The starting design was a 73-residue minibinder that laid two helices against its target, an anti-sigma factor antagonist from Planctomycetota.

Target sequence: MKIHEQRHGAVMILRPEGPLVDQDVVPFRQQLNNVRRASLGRVVVDMSTIPFIDSKGLETLVEVTREMADSGQALRLCNVNETIREVLELTELSPMFEHYADANSAVRSFL

Starting design: SLEEEDEEAFRIFRSIKDRNYPLVKTERQHEIWAEFALKFVDVFVRVMAGEPLDEAILQELEDLTEEFLRRLQ

Computed backbone of the complex, before any changes:
Amino acid sequence: MKIHEQRHGAVMILRPEGPLVDQDVVPFRQQLNNVRRASLGRVVVDMSTIPFIDSKGLETLVEVTREMADSGQALRLCNVNETIREVLELTELSPMFEHYADANSAVRSFL
Amino acid sequence: SLEEEDEEAFRIFRSIKDRNYPLVKTERQHEIWAEFALKFVDVFVRVMAGEPLDEAILQELEDLTEEFLRRLQ
């Protein structure tokens, strides 16, 4: 899995390319955790290039946002497609995250 | 895009959530729900990958729901 990484001021934007499934969750979690530490939690996951997520991918997002909740934060997601949005709603896991329509909105949420 | 069988799987999942999620009250019960919700997603993903939505799959969903309810007690 290729993960595009972009800095926008003090905020880091991660955009994983491809399905967030199976073994691909391992490098994604590692890079997300590294960026979280380096940015002091100022990170956005841009999901525009994630067409599909399985239970391992969803579990990874849940575990990360739970870790961030220890410091009063929630993982910020943007550009979630209709299928993934529906999965988050049907599982009642959607409230665990902060949701933004696009990366610019998500970045501005740190102001 | 989802096929008709995928649409039926979404409907069944939503039905299970609508009947059972209102029982979830405490923080501990929300943790239990999250655990079983991930297991339901696994079944859903198998159907999207082409596994038929048959009596065996429906029995798996029922078994997961019963275990969830048992753990809420």

Nothing was measured in the laboratory; all structures and outcomes here were computed predictions.

The binder's first helix set Phe10 and Phe13 against target Leu90, while its Arg14 and Lys17 formed salt bridges with target Glu86 and Glu92. The second helix covered target Thr91 and reached across to Asp54, Ser55, Leu58 and Glu59. Each mutant of the binder was built from, and compared with, the best design so far, called the incumbent.

## Mutant 1: positions 10, 21 and 42

Aspartate went in place of Phe10, histidine in place of Tyr21 and glutamate in place of Asp42. The originals had touched target Glu86 and Leu90, Glu92, and Ser55, respectively. With these substitutions, the predicted complex was far weaker. The binder could not be placed reliably, and no single substitution could be blamed.

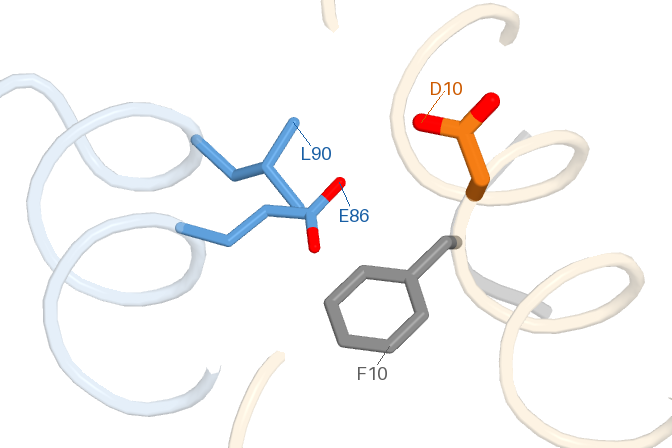
Aspartate (orange) in place of Phe10 (gray), overlaid on the earlier pose beside target Glu86 and Leu90 (blue). In every panel, a dashed line is a polar contact in that particular model; the discussion ignores those that don't recur across predictions.

## Mutant 2: position 37

Glutamate went in place of Ala37, which rested against target Thr91. This mutant was dropped, with far worse predicted binding. No dependable pose emerged; a long, charged side chain probably could not fit where a methyl group had sat.

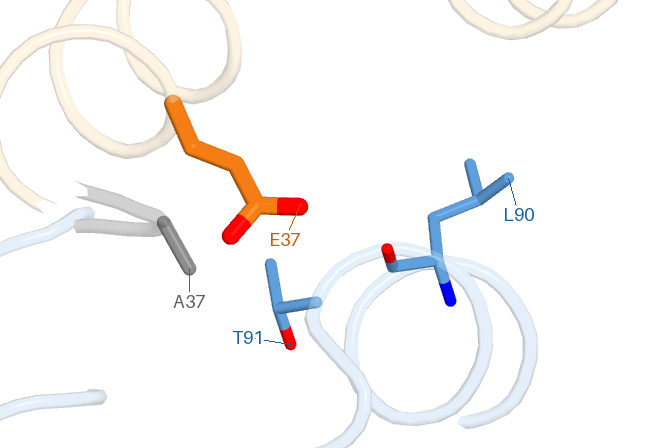
Glutamate in place of Ala37, with target Leu90 and Thr91.

## Mutant 3: position 42

Threonine went in place of Asp42, a hydrogen-bond partner of target Ser55. The modelled grip loosened. Threonine kept that bond, but binder Arg14 lost its salt bridge, and both it and Lys17 left target Leu90. A hydrogen bond alone apparently could not replace aspartate's shape and charge.

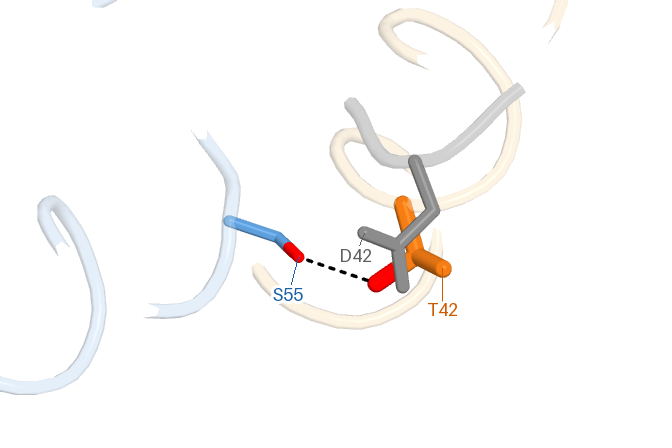
Threonine in place of Asp42, with target Ser55.

## Mutant 4: position 37

With histidine in place of Ala37, next to target Thr91, predicted binding was greatly weakened. The binder's placement became uncertain. Since a mostly neutral ring fared as badly as glutamate, size was the likely problem.

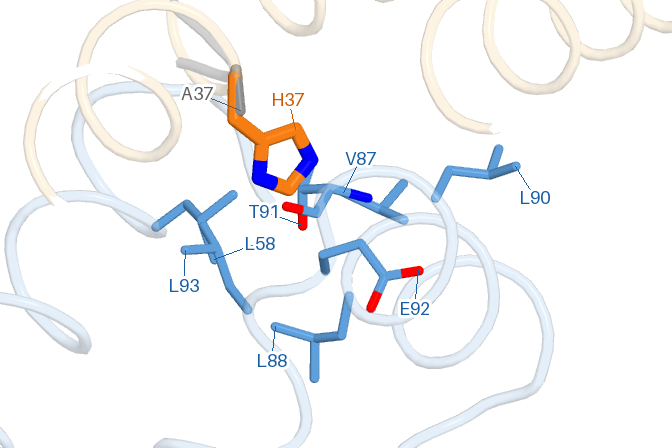
Histidine in place of Ala37, overlaid on the earlier pose near target Val87, Leu90 and Thr91.

## Mutant 5: positions 17, 21 and 31

Valine went in place of Lys17, threonine in place of Tyr21 and aspartate in place of Glu31. Lys17 had touched target Leu90 and, like Tyr21, Glu92; Glu31 only grazed target Arg66. The model suggested much looser binding and gave no trustworthy pose. Losing the lysine's salt bridge may have contributed.

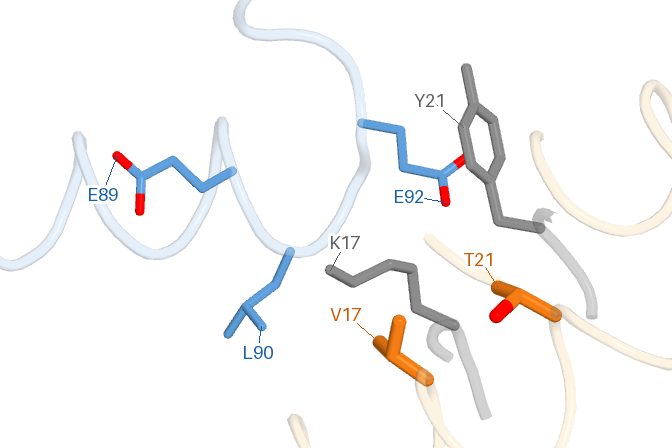
Valine in place of Lys17 and threonine in place of Tyr21, with target Glu89, Leu90 and Glu92.

## Mutant 6: position 42

Leucine went in place of Asp42, the partner of target Ser55. Against the incumbent, the prediction was far worse, with no settled pose. Unlike threonine, leucine offered no side-chain hydrogen bond, which may explain its heavier penalty.

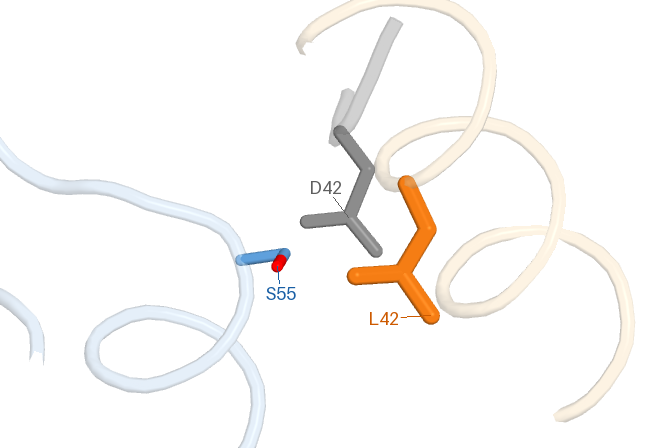
Leucine in place of Asp42, with target Ser55.

## Mutant 7: position 45

Alanine went in place of Val45, which lay against target Asp54. The predicted complex was far tighter, and this mutant became the incumbent. Alanine still touched Asp54. Elsewhere, binder Phe10 reached target Glu82 and binder Lys17 hydrogen-bonded to the backbone of target Glu89, although the first helix lost contacts with Leu90. The smaller, helix-favoring residue probably seated better against the target loop.

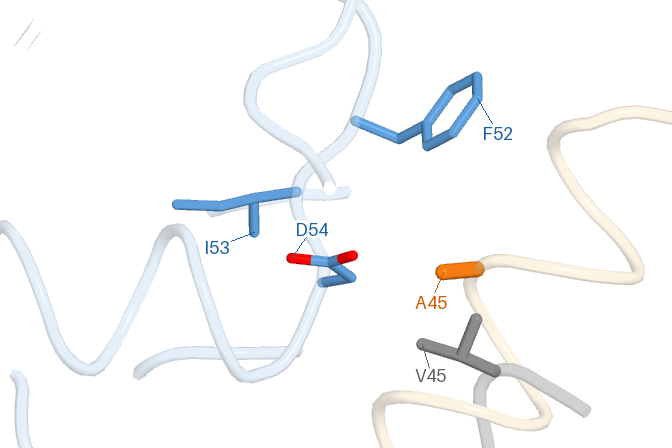
Alanine in place of Val45, with target Phe52, Ile53 and Asp54.

## Mutant 8: position 18

Alanine in place of Asp18, which had no lasting target contact, brought neither gain nor loss in predicted binding, and was not kept. Alanine also stayed clear of the target, which likely explains the indifference.

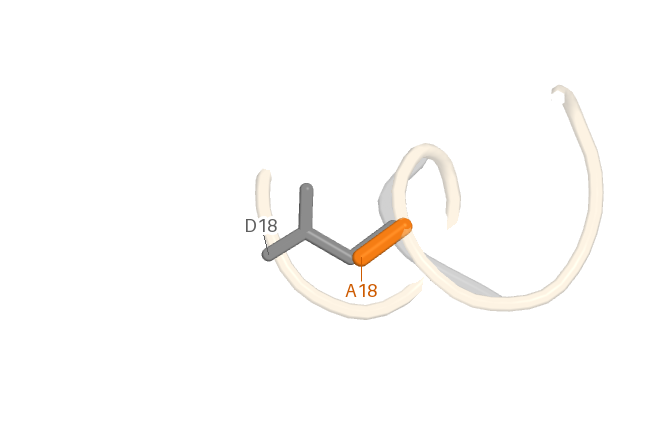
Alanine in place of Asp18, with no target residue near enough to draw.

## Mutant 9: position 45

Glycine went in place of Ala45, which touched target Asp54. The computed grip loosened sharply. Glycine lost that contact and may also have destabilized the helix. The site seemed to suit a methyl group, with valine too large and glycine too small.

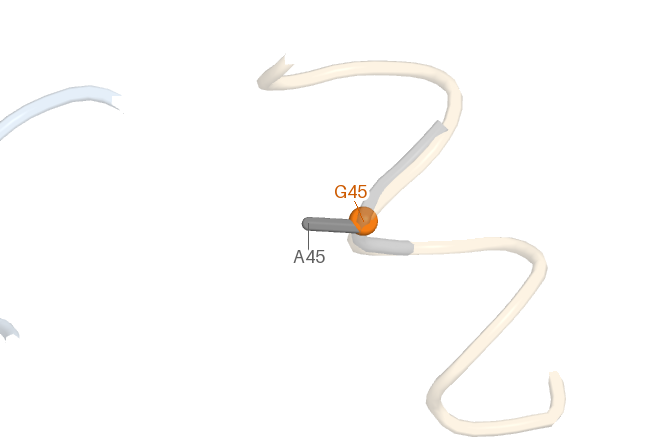
Glycine in place of Ala45, with the old binder overlaid on the new pose and no target residue in range.

## Mutant 10: position 44

Histidine went in place of Phe44, which leaned on target Thr83 and Val87. Predicted binding improved, making this the incumbent. Histidine retained only the Val87 contact, so the contacts did not explain the gain; perhaps a smaller, more polar ring suited the neighborhood of Thr83.

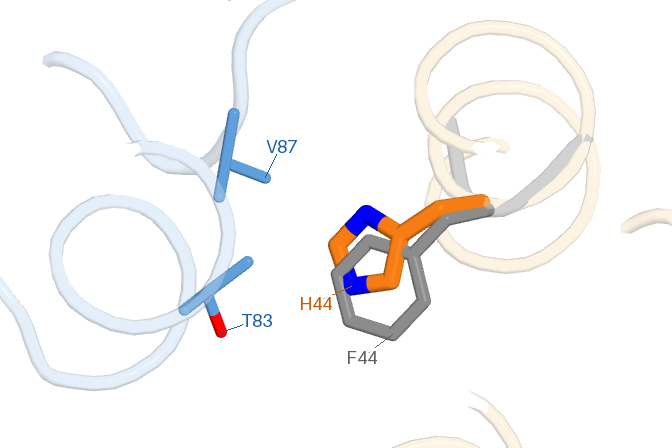
Histidine in place of Phe44, with target Thr83 and Val87.

## Mutant 11: position 7

Arginine went in place of Glu7, which made no persistent target contact. The model suggested unchanged binding, and the incumbent stayed. Arginine found no partner either. Binder Asp6 gained a hydrogen bond to target Thr83, possibly offset by losses elsewhere.

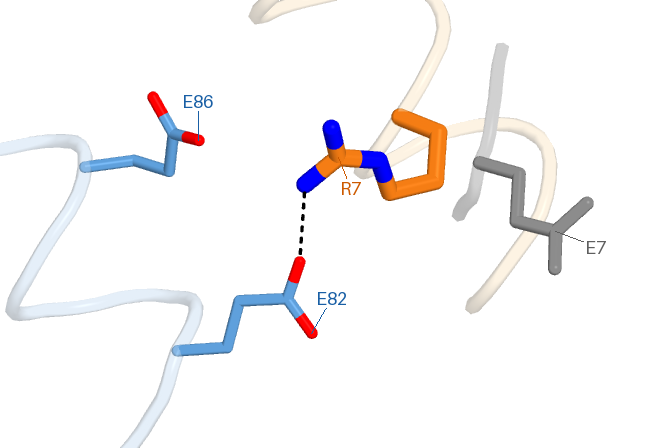
Arginine in place of Glu7, with target Glu82 and Glu86.

## Mutant 12: positions 7, 30 and 38

Arginine went in place of Glu7, lysine in place of His30 and phenylalanine in place of Leu38. Only Leu38 had steadily touched the target, at Ser55 and Glu59. The prediction roughly matched the incumbent, which was retained. The ring additionally reached target Leu58 and Leu93, but broader contact brought no net benefit.

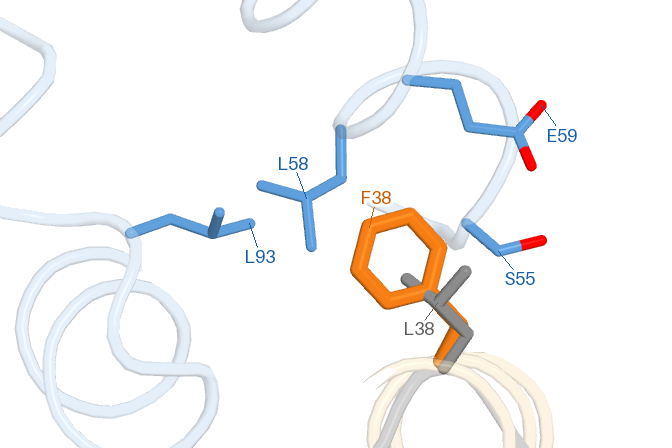
Phenylalanine in place of Leu38, with target Ser55, Leu58, Glu59 and Leu93.

## Mutant 13: positions 7, 38 and 40

Arginine in place of Glu7 and phenylalanine in place of Leu38 returned, now with leucine in place of Phe40, which had only brushed target Leu90. The predicted complex was tighter, and all three were carried forward. Leu40 settled against target Leu90, while binder Phe38 spanned target Ser55, Leu58, Glu59, Thr91 and Leu93. Comparison with the previous mutant pointed to a better hydrophobic fit from Leu40, though that substitution was never tested alone.

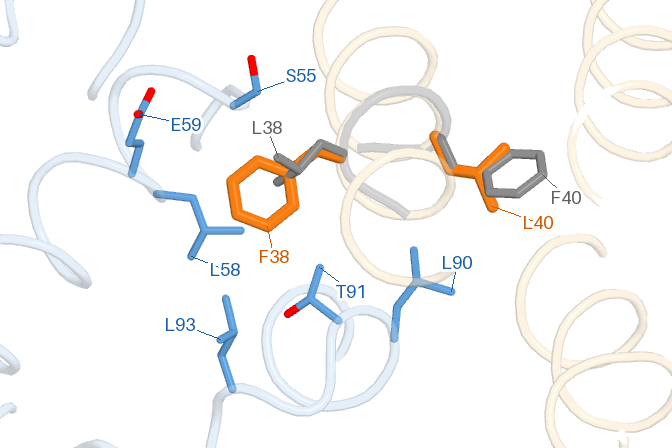
Phenylalanine in place of Leu38 and leucine in place of Phe40, with target Leu58, Leu90 and Leu93.

## Mutant 14: position 21

Phenylalanine went in place of Tyr21, which lay against target Glu92. Predicted binding neither gained nor lost, so tyrosine stayed. The new ring kept the contact, suggesting that the hydroxyl mattered little.

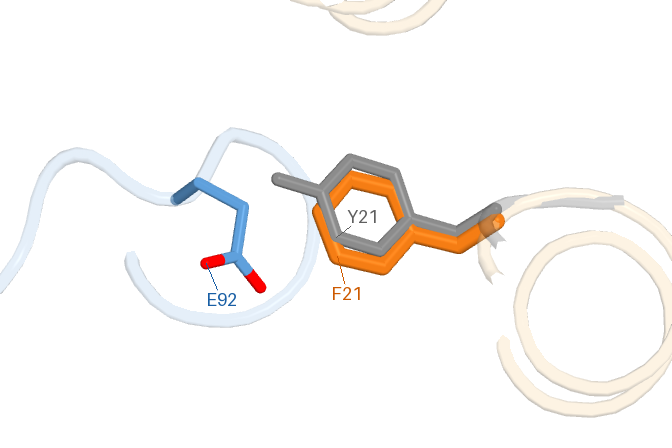
Phenylalanine in place of Tyr21, with target Glu92.

## Mutant 15: position 14

Methionine went in place of Arg14, the salt-bridge partner of target Glu86. The modelled grip loosened. Methionine touched target Glu89 instead, but a neutral chain was probably poor compensation for a charge pair on this acidic surface.

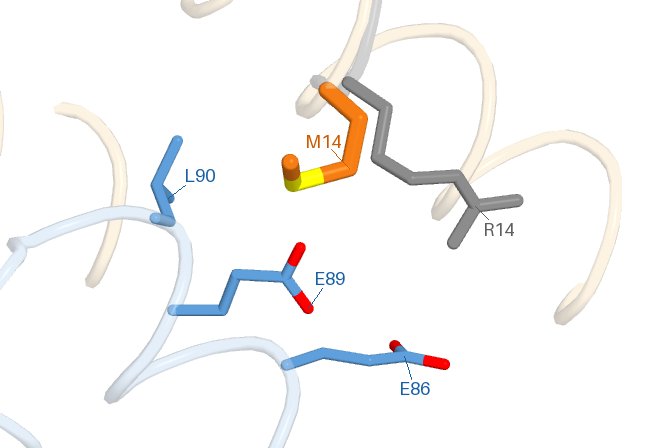
Methionine in place of Arg14, with target Glu86, Glu89 and Leu90.

## Mutant 16: position 17

Asparagine went in place of Lys17, which paired with target Glu92, hydrogen-bonded to the Glu89 backbone and touched Leu90. Predicted binding was greatly weakened. Only the Leu90 contact survived, presumably because asparagine lacked both reach and charge.

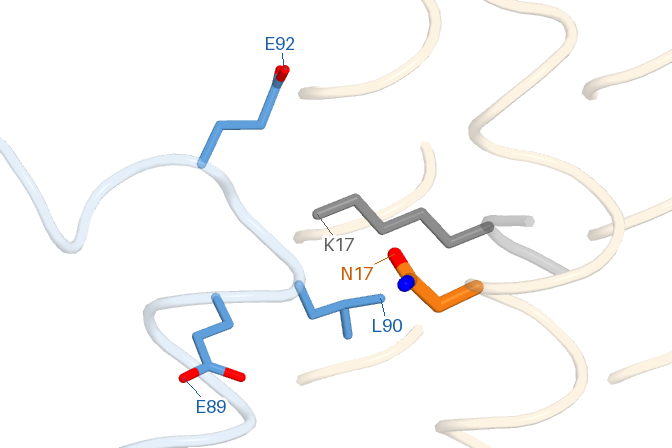
Asparagine in place of Lys17, with target Glu89, Leu90 and Glu92.

## Mutant 17: positions 6, 14 and 42

Asparagine went in place of Asp6, glutamine in place of Arg14 and leucine in place of Asp42. Their target partners had been Thr83, Glu86 and Ser55, respectively. The model suggested far looser binding and could not position the binder reliably. Leucine at 42 had been damaging alone, but the individual shares here were unresolved.

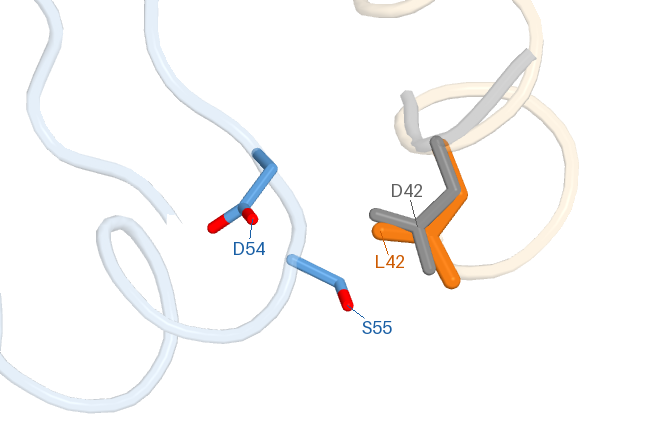
Leucine in place of Asp42, overlaid on the earlier pose beside target Asp54 and Ser55.

## Mutant 18: position 10

Lysine went in place of Phe10, which covered target Glu86 and Val87. Against the incumbent, the prediction was worse. Lysine formed a salt bridge with target Glu82, which apparently did not repay the loss of the ring's packing.

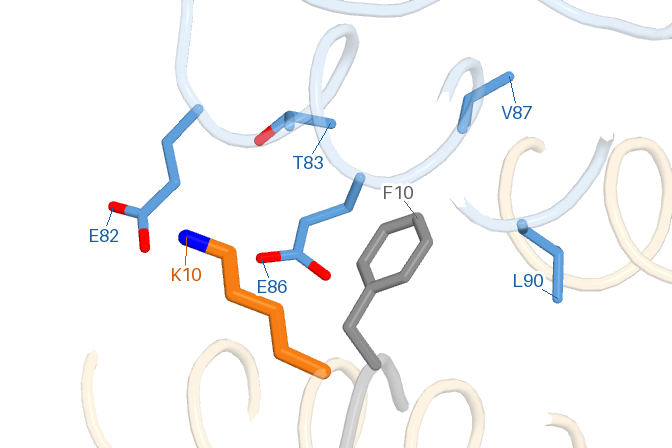
Lysine in place of Phe10, with target Glu82, Glu86 and Val87.

## What the target wanted

The best design overall was mutant 13, predicted to bind far better than the start. It carried Arg7, Phe38, Leu40, His44 and Ala45.

Final design: SLEEEDREAFRIFRSIKDRNYPLVKTERQHEIWAEFAFKLVDVHARVMAGEPLDEAILQELEDLTEEFLRRLQ

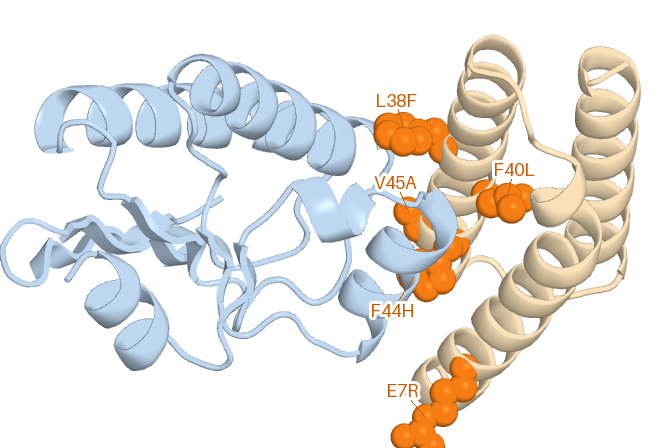
The final complex, with the target pale blue, the binder pale orange and side chains that differ from the start as orange spheres.

On the binder's first helix, the predictions favored long, positive side chains at 14 and especially 17, facing target Glu86 and Glu92. Phenylalanine was preferred to lysine at 10, and either tyrosine or phenylalanine served at 21.

On the second helix, they favored alanine at 37 and 45, aspartate at 42 to engage target Ser55, and histidine over phenylalanine at 44. Binder Phe38 and Leu40, favored as part of a combination, covered the target's leucines. The changes to avoid were bulk at 37, valine or glycine at 45, a hydrophobic residue at 42, and removal of either salt bridge.